# Fitting an antibody to thyrostimulin beta-5

The target is the beta-5 subunit of the glycoprotein hormone thyrostimulin, from the cone snail Conus victoriae. The site spans several strands and neighbouring loops, offering exposed backbone, aromatic rings and arginines.

Target sequence: TLVDPRTTLQCHVRSYTFRATKPPIVNENGDPVTCQGDVRVSSCWGRCDSSEIGDYKMPFKISNHPVCTYTGRVSRTVRLSQCAGYPDPTVQVFDATGCACQFCNSETQLCEKLNG

Starting antibody Fv: VH: EVQLVESGGGLVQPGGSLRLSCAASGFTFSLFDMNWVRQAPGKGLEWVGEIETFNDKVTTHYAESVKGRFTISRDDSKNSLYLQMNSLKTEDTAVYYCARLGEVVDFNGSGEGNEGPWGQGTTVTVSS VL: DIVMTQTPLSLSVTPGQPASISCKSSQSLLNPFGKSELNWVLQKPGQSPQRLIYEASKRDSGVPDRFSGSGSGTDFTLKISRVEAEDVGVYYCMQNLFLITFGQGTKLEIK

The two are predicted to dock like this:
């Protein structure tokens, strides 16, 4: 069940707008072609408790940094608005269906927030 | 260039109603939360409310001073934001601004710092 | 609600001299990305408000570099290194972390 984003500052699903970009390419005339656009997504936002123990055994440290990330998500394809001359002007984005503070699991989840 | 233009202000008696409009251009209106802010004569800025899209529904929030009397709506096909004001009181007399106060962010969550997101305002006078 | 408190509420400055305005929030304005959701807004006489500073310290496009913002969390400062005649108006701090609230405003006048 989603929490109303204006009722908490802790980890939850919140909508925001980010600028998505695709890799620039060079067309057959040698001119650069770009593709970008603004996309509204439901993503994970909010505070998580964290801790960090200073590391006296170089070169590493012990950290406890949970991240606010998906517990579920759905995908959709979005056409970017500023892509004149770009072969495929679409990107796949994710909308969170749930968010929680947890340690990152790279085998099943993105370990960074969905920012292009 | 980003533009917001308010209209619909005027003189109205206490207890009356008025509907303000805000025409947006220069950005993809449907992607942004929108706000109303007001300023009574000789006073500071006061947030009135917001309208946002969340999980396939439009959600509104209001300042306590206007809750139950004001309704914010939007029509994305017309790039327009609206404020329906009912049961008006003399303390609602103000210049009303529409504003885009949210940012487009990069992948680090940093805003991009674009042109001013405020309209020119429309004046509402509630007087007997 | 997050309460925003500005000091001073009125400031009279000789042209060419610096000015400083303080803003304190009743709770931290840090967002999950480590950015403070603090804006400075100027309303010149007879005009609509315009943003000068966002994320506590970033100048909006076209804002002169004599304006600088600093601070993080709950304590913020707007500085004008050399006040000019066109800087007159009312300066507001504004938070956008949890709904929106404004400070009381600081009226800047030329002495």
């Amino acid at each position: 069940t989603l929490v109303d984003p204006r009722t908490t500052l802790q980890c939850h699903v919140r909508s925001y707008t980010f600028r998505a970009t695709k890799p620039p390419i060079v067309n057959e005339n040698g001119d650069p072609v770009t593709c970008q656009g603004d996309v509204r997504v439901s993503s994970c936002w909010g505070r998580c408790d964290s801790s960090e123990i200073g590391d006296y055994k170089m070169p590493f440290k012990i950290s406890n940094h949970p991240v606010c990330t998906y517990t579920g998500r759905v995908s959709r394809t979005v056409r970017l608005s500023q892509c004149a001359g770009y072969p495929d002007p679409t990107v796949q984005v994710f909308d969170a269906t749930g968010c929680a503070c947890q340690f990152c699991n790279s085998e099943t989840q993105l370990c960074e927030k969905l920012n292009g | 260039e980003v533009q917001l233009v308010e209209s619909g202000g005027g003189l109205v008696q206490p207890g009356g109603s008025l509907r303000l409009s805000c025409a947006a251009s220069g950005f993809t209106f449907s992607l942004f939360d929108m706000n109303w802010v007001r300023q009574a004569p000789g006073k500071g800025l006061e947030w009135v409310g917001e309208i946002e899209t969340f999980n396939d529904k439009v959600t509104t929030h209001y300042a306590e001073s206007v809750k139950g009397r004001f309704t914010i709506s939007r029509d994305d096909s017309k790039n327009s934001l609206y404020l329906q004001m009912n049961s008006l009181k003399t303390e609602d007399t103000a210049v009303y601004y529409c504003a885009r106060l949210g940012e487009v962010v990069d992948f680090n969550g940093s805003g991009e710092g674009n042109e001013g997101p405020w309209g020119q305002g429309t004046t509402v006078t509630v007087s007997s | 609600d997050i309460v925003m408190t500005q000091t001073p509420l009125s400031l009279s400055v000789t042209p060419g001299q610096p000015a400083s305005i303080s803003c304190k929030s009743s709770q931290s304005l840090l967002n999950p990305f480590g950015k403070s959701e603090l804006n400075w807004v100027l309303q010149k006489p007879g005009q609509s408000p315009q943003r000068l500073i966002y994320e506590a310290s970033k100048r909006d496009s076209g804002v002169p570099d004599r304006f600088s913002g600093s601070g993080s969390g709950t304590d913020f400062t707007l500085k004008i290194s050399r006040v000019e005649a066109e800087d007159v108006g009312v300066y507001y701090c504004m938070q956008n972390l949890f709904l929106i609230t404004f400070g009381q405003g600081t009226k800047l006048e030329i002495k």

Numbering is sequential along each chain, and antibody residues are labelled heavy-chain or light-chain. All structures and outcomes here are computed, so experiments might show something different. Each mutant is built on the running best, initially the starting antibody.

## The heavy chain along the target's strands

Would heavy-chain Val105Ile + heavy-chain Gly116Ser + light-chain Glu37Ser improve on the running best? The valine rests against target Tyr16 and Phe18 and pairs its backbone with target Thr17 and Arg19. The other two make no lasting contact.

No, the prediction is a lateral change, and the running best stays. Isoleucine loses the aromatic packing but keeps the backbone hydrogen bonds, which may be enough to hold the loop in place. Neither serine engages the target.

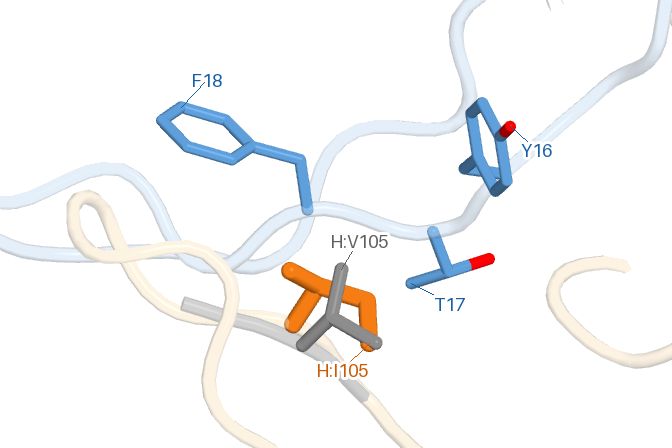
Heavy-chain Val105Ile, with the old side chain gray, the new one orange, and target Tyr16, Thr17 and Phe18 blue. Each close-up shows one of several predicted models, with close polar atoms joined by dashes; the discussion ignores those that don't recur across predictions.

Which way does heavy-chain Leu31Tyr + Val105Met shift affinity? The leucine touches target Asp38, and its backbone hydrogen-bonds to target Thr17 and Arg40. The valine lies against target Tyr16 and Phe18.

Probably downward, by prediction, so the mutant is dropped. Tyrosine adds packing with target Thr17 and Arg40, while methionine loses target Phe18. The antibody shifts, and heavy-chain Thr53 loses its hydrogen bond to target Arg40, perhaps a cost of fitting larger side chains.

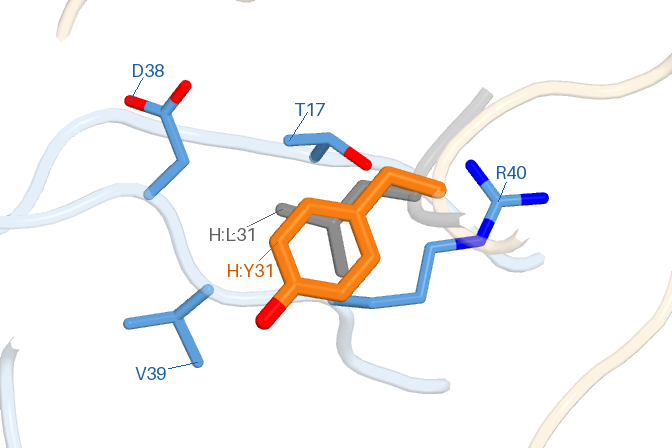
Heavy-chain Leu31Tyr beside target Thr17, Asp38, Val39 and Arg40.

What's the verdict on heavy-chain Leu31Trp + light-chain Phe98Val? The leucine sits against target Asp38, and the phenylalanine covers target Arg6, Thr7 and Leu9.

Unfavourable, with weaker predicted binding, and neither is kept. Tryptophan spreads across target Asp38, Val39 and Arg40, but valine no longer reaches target Arg6. Either added bulk at the strand or lost coverage of the loop could be responsible.

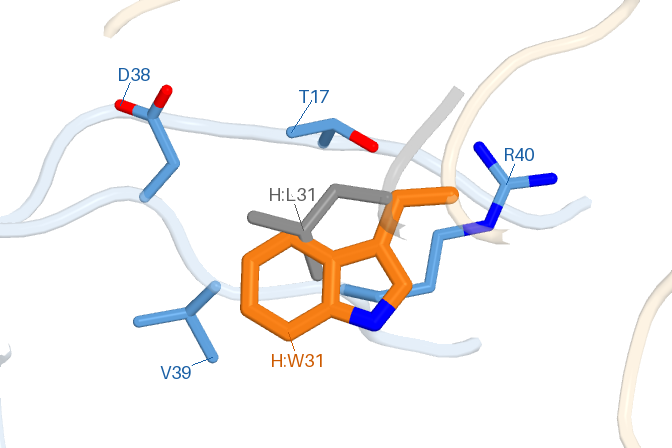
Heavy-chain Leu31Trp beside target Thr17, Asp38, Val39 and Arg40.

Would swapping in heavy-chain Glu103His + Val105Ile improve the design? The glutamate only brushes target Thr17, while the valine meets target Tyr16 and Phe18.

No, it is a predicted setback and is discarded. Histidine grazes target Arg14, Thr17 and Trp45, and isoleucine preserves the valine's contacts. The antibody moves, and heavy-chain Glu50 loses its salt bridge to target Arg6. Removing an acid near this arginine-rich surface may contribute.

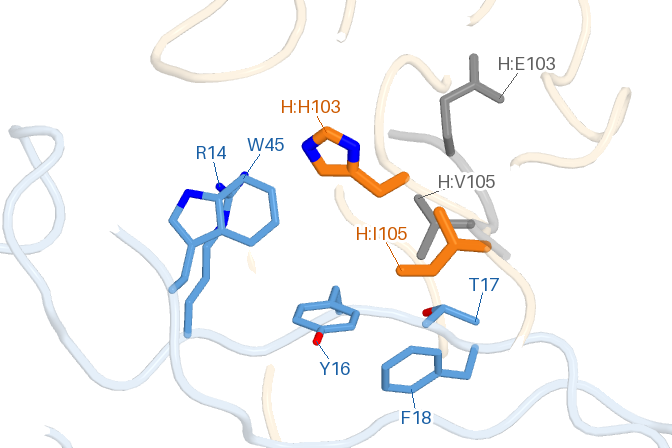
Heavy-chain Glu103His + Val105Ile with target Arg14, Tyr16, Thr17, Phe18 and Trp45.

## Around target Trp45 and Tyr16

In which direction does light-chain Leu97Phe + Phe98Arg move affinity? In CDR-L3, the leucine contacts target Leu9 and Trp45, and the phenylalanine contacts target Arg6, Thr7 and Leu9.

Neither direction: predicted affinity is about the same, and the running best stands. The antibody repositions, with the new phenylalanine against target Gln10, His12, Trp45 and Gly46, and the arginine hydrogen-bonded to the backbone of target Leu9. The salt bridge to target Arg6 disappears, so gains and losses may cancel.

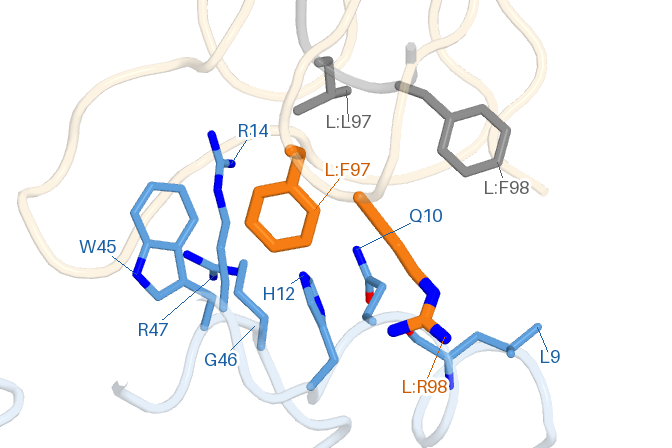
Light-chain Leu97Phe + Phe98Arg near target Leu9, Gln10, His12, Arg14 and Trp45.

What's the verdict on heavy-chain Asn55Asp + heavy-chain Phe107Ile + light-chain Phe33Leu? The original residues touch, respectively, target Leu2, Gly116 and, faintly, Trp45.

Probably unfavourable, with weaker binding expected, so all three are set aside. Isoleucine finds target Tyr16 and Phe18, but heavy-chain Val105 loses the latter, and neither aspartate nor leucine holds a contact. The new packing may partly just displace the old.

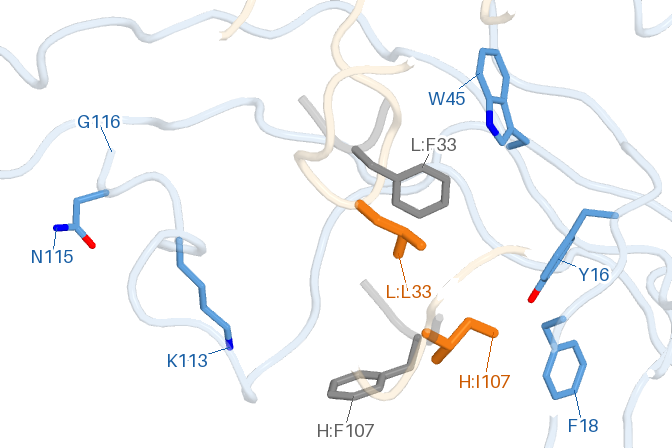
Heavy-chain Phe107Ile + light-chain Phe33Leu near target Tyr16, Phe18, Trp45 and Gly116.

Would light-chain Phe33Trp improve on the running best? This CDR-L1 phenylalanine only skims target Trp45.

Yes, it is a predicted improvement and becomes the running best. Tryptophan settles against both target Tyr16 and Trp45. As the only replacement it earns the credit, probably because its larger ring system spans a gap that phenylalanine leaves open.

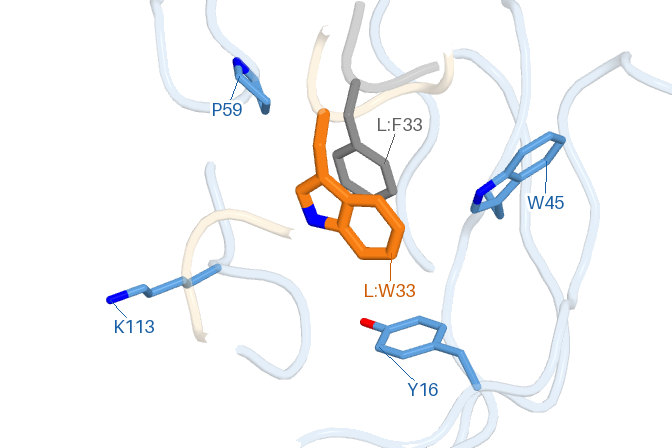
Light-chain Phe33Trp with target Tyr16, Trp45, Pro59 and Lys113.

Which way does light-chain Leu30Ala + Trp33Met shift affinity? The leucine now just grazes target Arg47, and the tryptophan lies against target Tyr16 and Trp45.

Probably downward in the model, and the running best is retained. Alanine still grazes target Arg47, whereas methionine finds no steady partner. Lost aromatic packing seems the likelier cause.

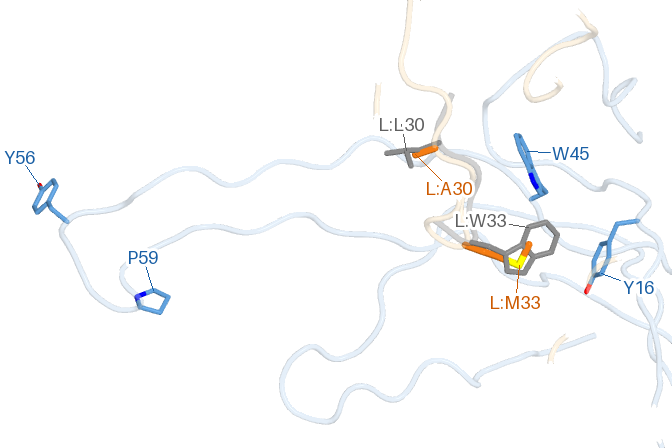
Light-chain Leu30Ala + Trp33Met with target Tyr16, Trp45, Tyr56 and Pro59.

What's the verdict on light-chain Trp33Phe + Ile100Leu? The tryptophan touches target Tyr16 and Trp45, while the isoleucine has no regular contact.

Unfavourable: predicted binding weakens, and the mutant is dropped. Phenylalanine keeps target Tyr16 but loses Trp45, and leucine scarcely reaches target Arg6. This fits the idea that the larger ring suits this gap.

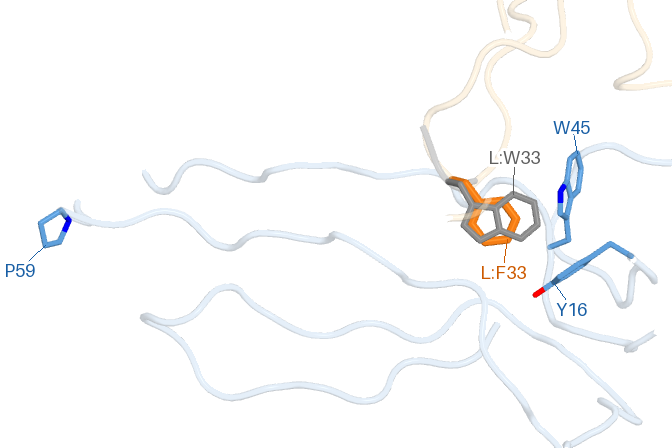
Light-chain Trp33Phe with target Tyr16, Trp45 and Pro59.

## The strand arginines and the aromatic patch

Would heavy-chain Glu52Tyr + heavy-chain Val105Phe + light-chain Phe98Asp improve the design? The glutamate currently forms a salt bridge with target Arg6, the valine meets target Tyr16 and Phe18, and the phenylalanine lies along target Arg6 through Leu9.

Yes, binding is predicted to improve, and all three enter the running best. Tyrosine lies against target Arg14 and Arg40, and aspartate touches only target Leu9. The new phenylalanine contacts target Tyr16 and Trp45 with its backbone pairing intact. As the antibody shifts, heavy-chain Glu50 leaves target Arg6 and joins heavy-chain Asp33 in salt bridges to target Arg14. Both charge pairing and ring packing plausibly help, though no replacement is tested alone.

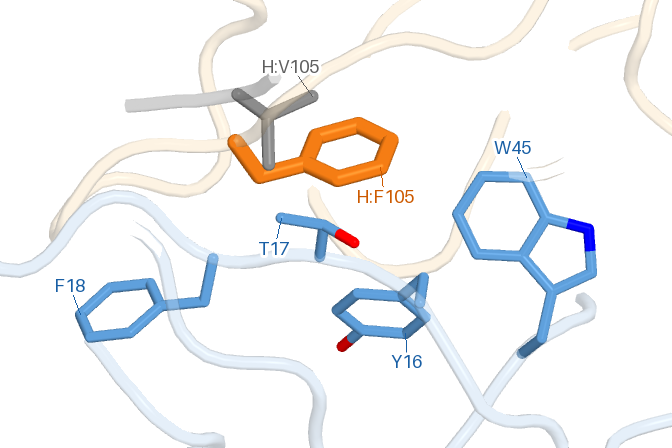
Heavy-chain Val105Phe with target Tyr16, Thr17, Phe18 and Trp45.

Where does affinity go with heavy-chain Tyr52Glu + heavy-chain Phe105Ile + light-chain Trp33Phe? The tyrosine rests on target Arg14 and Arg40. The other two share target Tyr16 and Trp45, and the tryptophan also reaches target Leu114.

Steeply downward, by prediction, so the running best stays. Isoleucine and the new phenylalanine keep target Tyr16, but both lose Trp45. Glutamate only brushes target Arg14 and Ser15, and both salt bridges to that arginine vanish. Disrupting the ring cluster and the charge pairing together may explain the large drop.

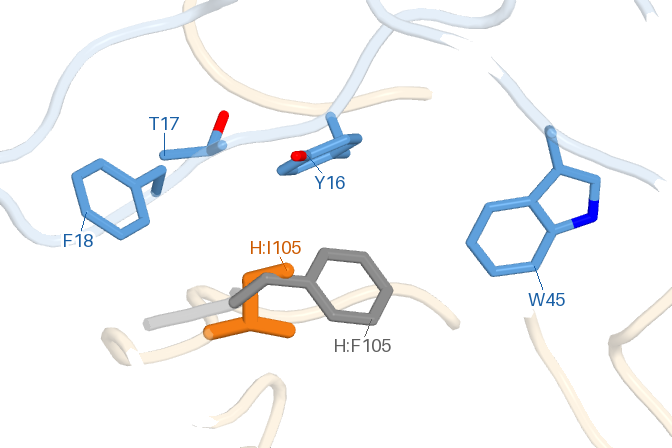
Heavy-chain Phe105Ile with target Tyr16, Thr17, Phe18 and Trp45.

## Target Arg19 and the N-terminal loop

What's the verdict on heavy-chain Val104Ile + light-chain Ser28Tyr? The valine contacts target Thr17, Phe18 and Arg19, while the serine lightly touches target Arg47.

Neutral: predicted binding is about unchanged, and the mutant is not adopted. Isoleucine trades target Phe18 for Asp38. Tyrosine meets target Asp4, Arg6 and Thr8 and pairs its backbone with target Thr7. Losses elsewhere, including light-chain Trp33 against target Trp45, may offset these additions.

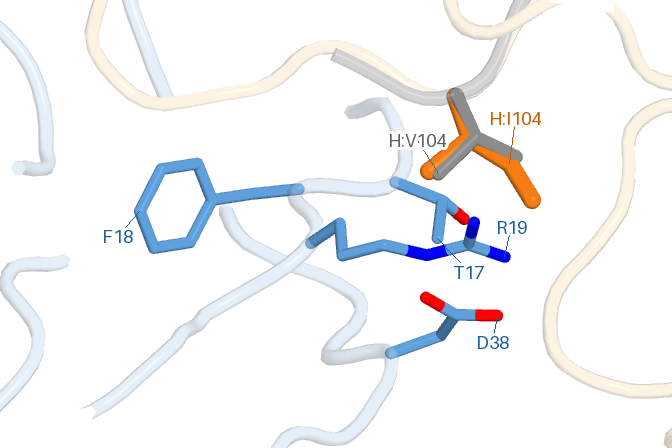
Heavy-chain Val104Ile with target Thr17, Phe18, Arg19 and Asp38.

Would heavy-chain Glu112Trp + light-chain Ser28Tyr improve on the running best? The glutamate rests against target Arg19, and the serine skims target Arg47.

Yes, slightly, in the prediction, and both are carried forward. Tryptophan stays against target Arg19, possibly through a cation–pi interaction. Tyrosine again pairs its backbone with target Thr7 and touches Thr8, while light-chain Trp33 again loses target Trp45. The tyrosine appears only alongside other replacements, so the credit remains uncertain.

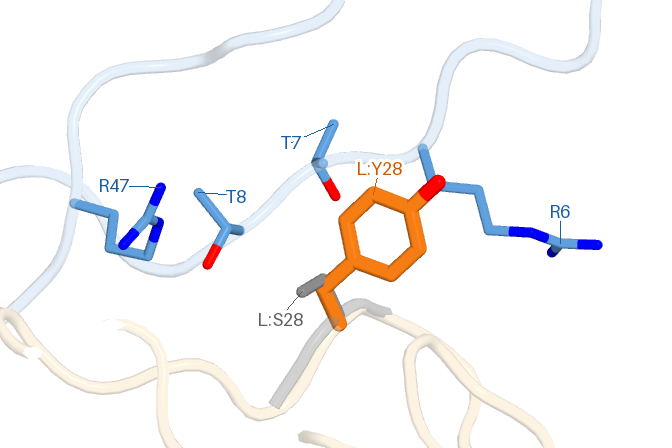
Light-chain Ser28Tyr with target Arg6, Thr7, Thr8 and Arg47.

## CDR-H2 beside target Arg14

Which way does heavy-chain Glu50Trp + Tyr52Trp shift affinity? The glutamate forms a salt bridge with target Arg14, and the tyrosine lies against target Arg40.

Far downward, by prediction, and neither is kept. Heavy-chain Trp50 touches target Arg14 but cannot balance its charge, and heavy-chain Asp33 loses its bridge there too. Heavy-chain Trp52 makes only glancing contacts. An arginine left without acidic partners is a likely cause, perhaps compounded by crowding.

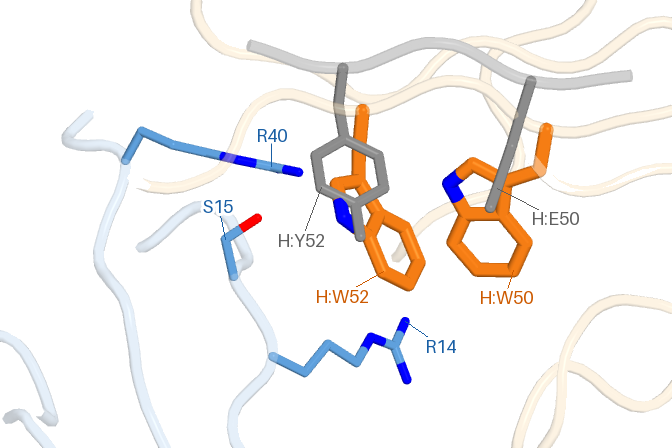
Heavy-chain Glu50Trp + Tyr52Trp with target Arg14, Ser15 and Arg40.

## The whole interface

The overall best carries heavy-chain Glu52Tyr + Val105Phe + Glu112Trp and light-chain Ser28Tyr + Phe33Trp + Phe98Asp. It is predicted to be far better than the start, with moderate confidence in the modelled interface.

Final sequence: VH: EVQLVESGGGLVQPGGSLRLSCAASGFTFSLFDMNWVRQAPGKGLEWVGEIYTFNDKVTTHYAESVKGRFTISRDDSKNSLYLQMNSLKTEDTAVYYCARLGEVFDFNGSGWGNEGPWGQGTTVTVSS VL: DIVMTQTPLSLSVTPGQPASISCKSSQYLLNPWGKSELNWVLQKPGQSPQRLIYEASKRDSGVPDRFSGSGSGTDFTLKISRVEAEDVGVYYCMQNLDLITFGQGTKLEIK

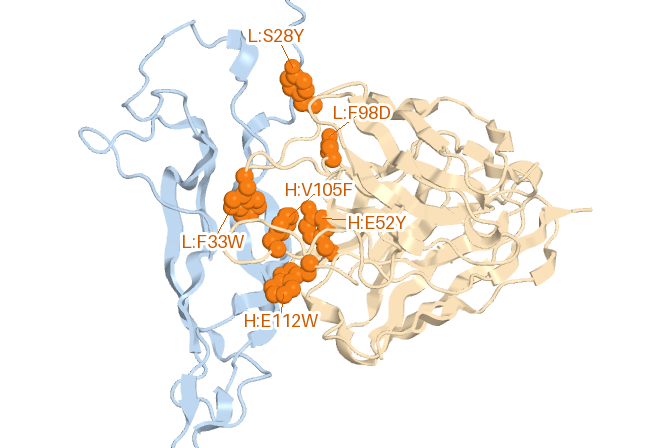
The final complex, with the target pale blue, the antibody pale orange and the replaced side chains as orange spheres.

The predictions favour large aromatic side chains against the patch formed by target Tyr16, Phe18 and Trp45. Light-chain Trp33 has the clearest support. Heavy-chain Phe105 shares that patch, and its backbone pairs with target Thr17 and Arg19, as does that of every residue tried there.

They also favour acids at heavy-chain Asp33 and Glu50 to pair with target Arg14, with heavy-chain Tyr52 and Phe54 laying their rings against target Arg40. Heavy-chain Trp112 on target Arg19 and light-chain Tyr28 along the target's N-terminal loop together add a little.

The choices to avoid, judging from mutants with several replacements, are smaller side chains at light-chain position 33, large rings at heavy-chain position 31, and removal of the acids at heavy-chain positions 50 and 103. Extra bulk appears useful where it reaches the target's aromatic patch and costly where it displaces the salt bridges to target Arg14.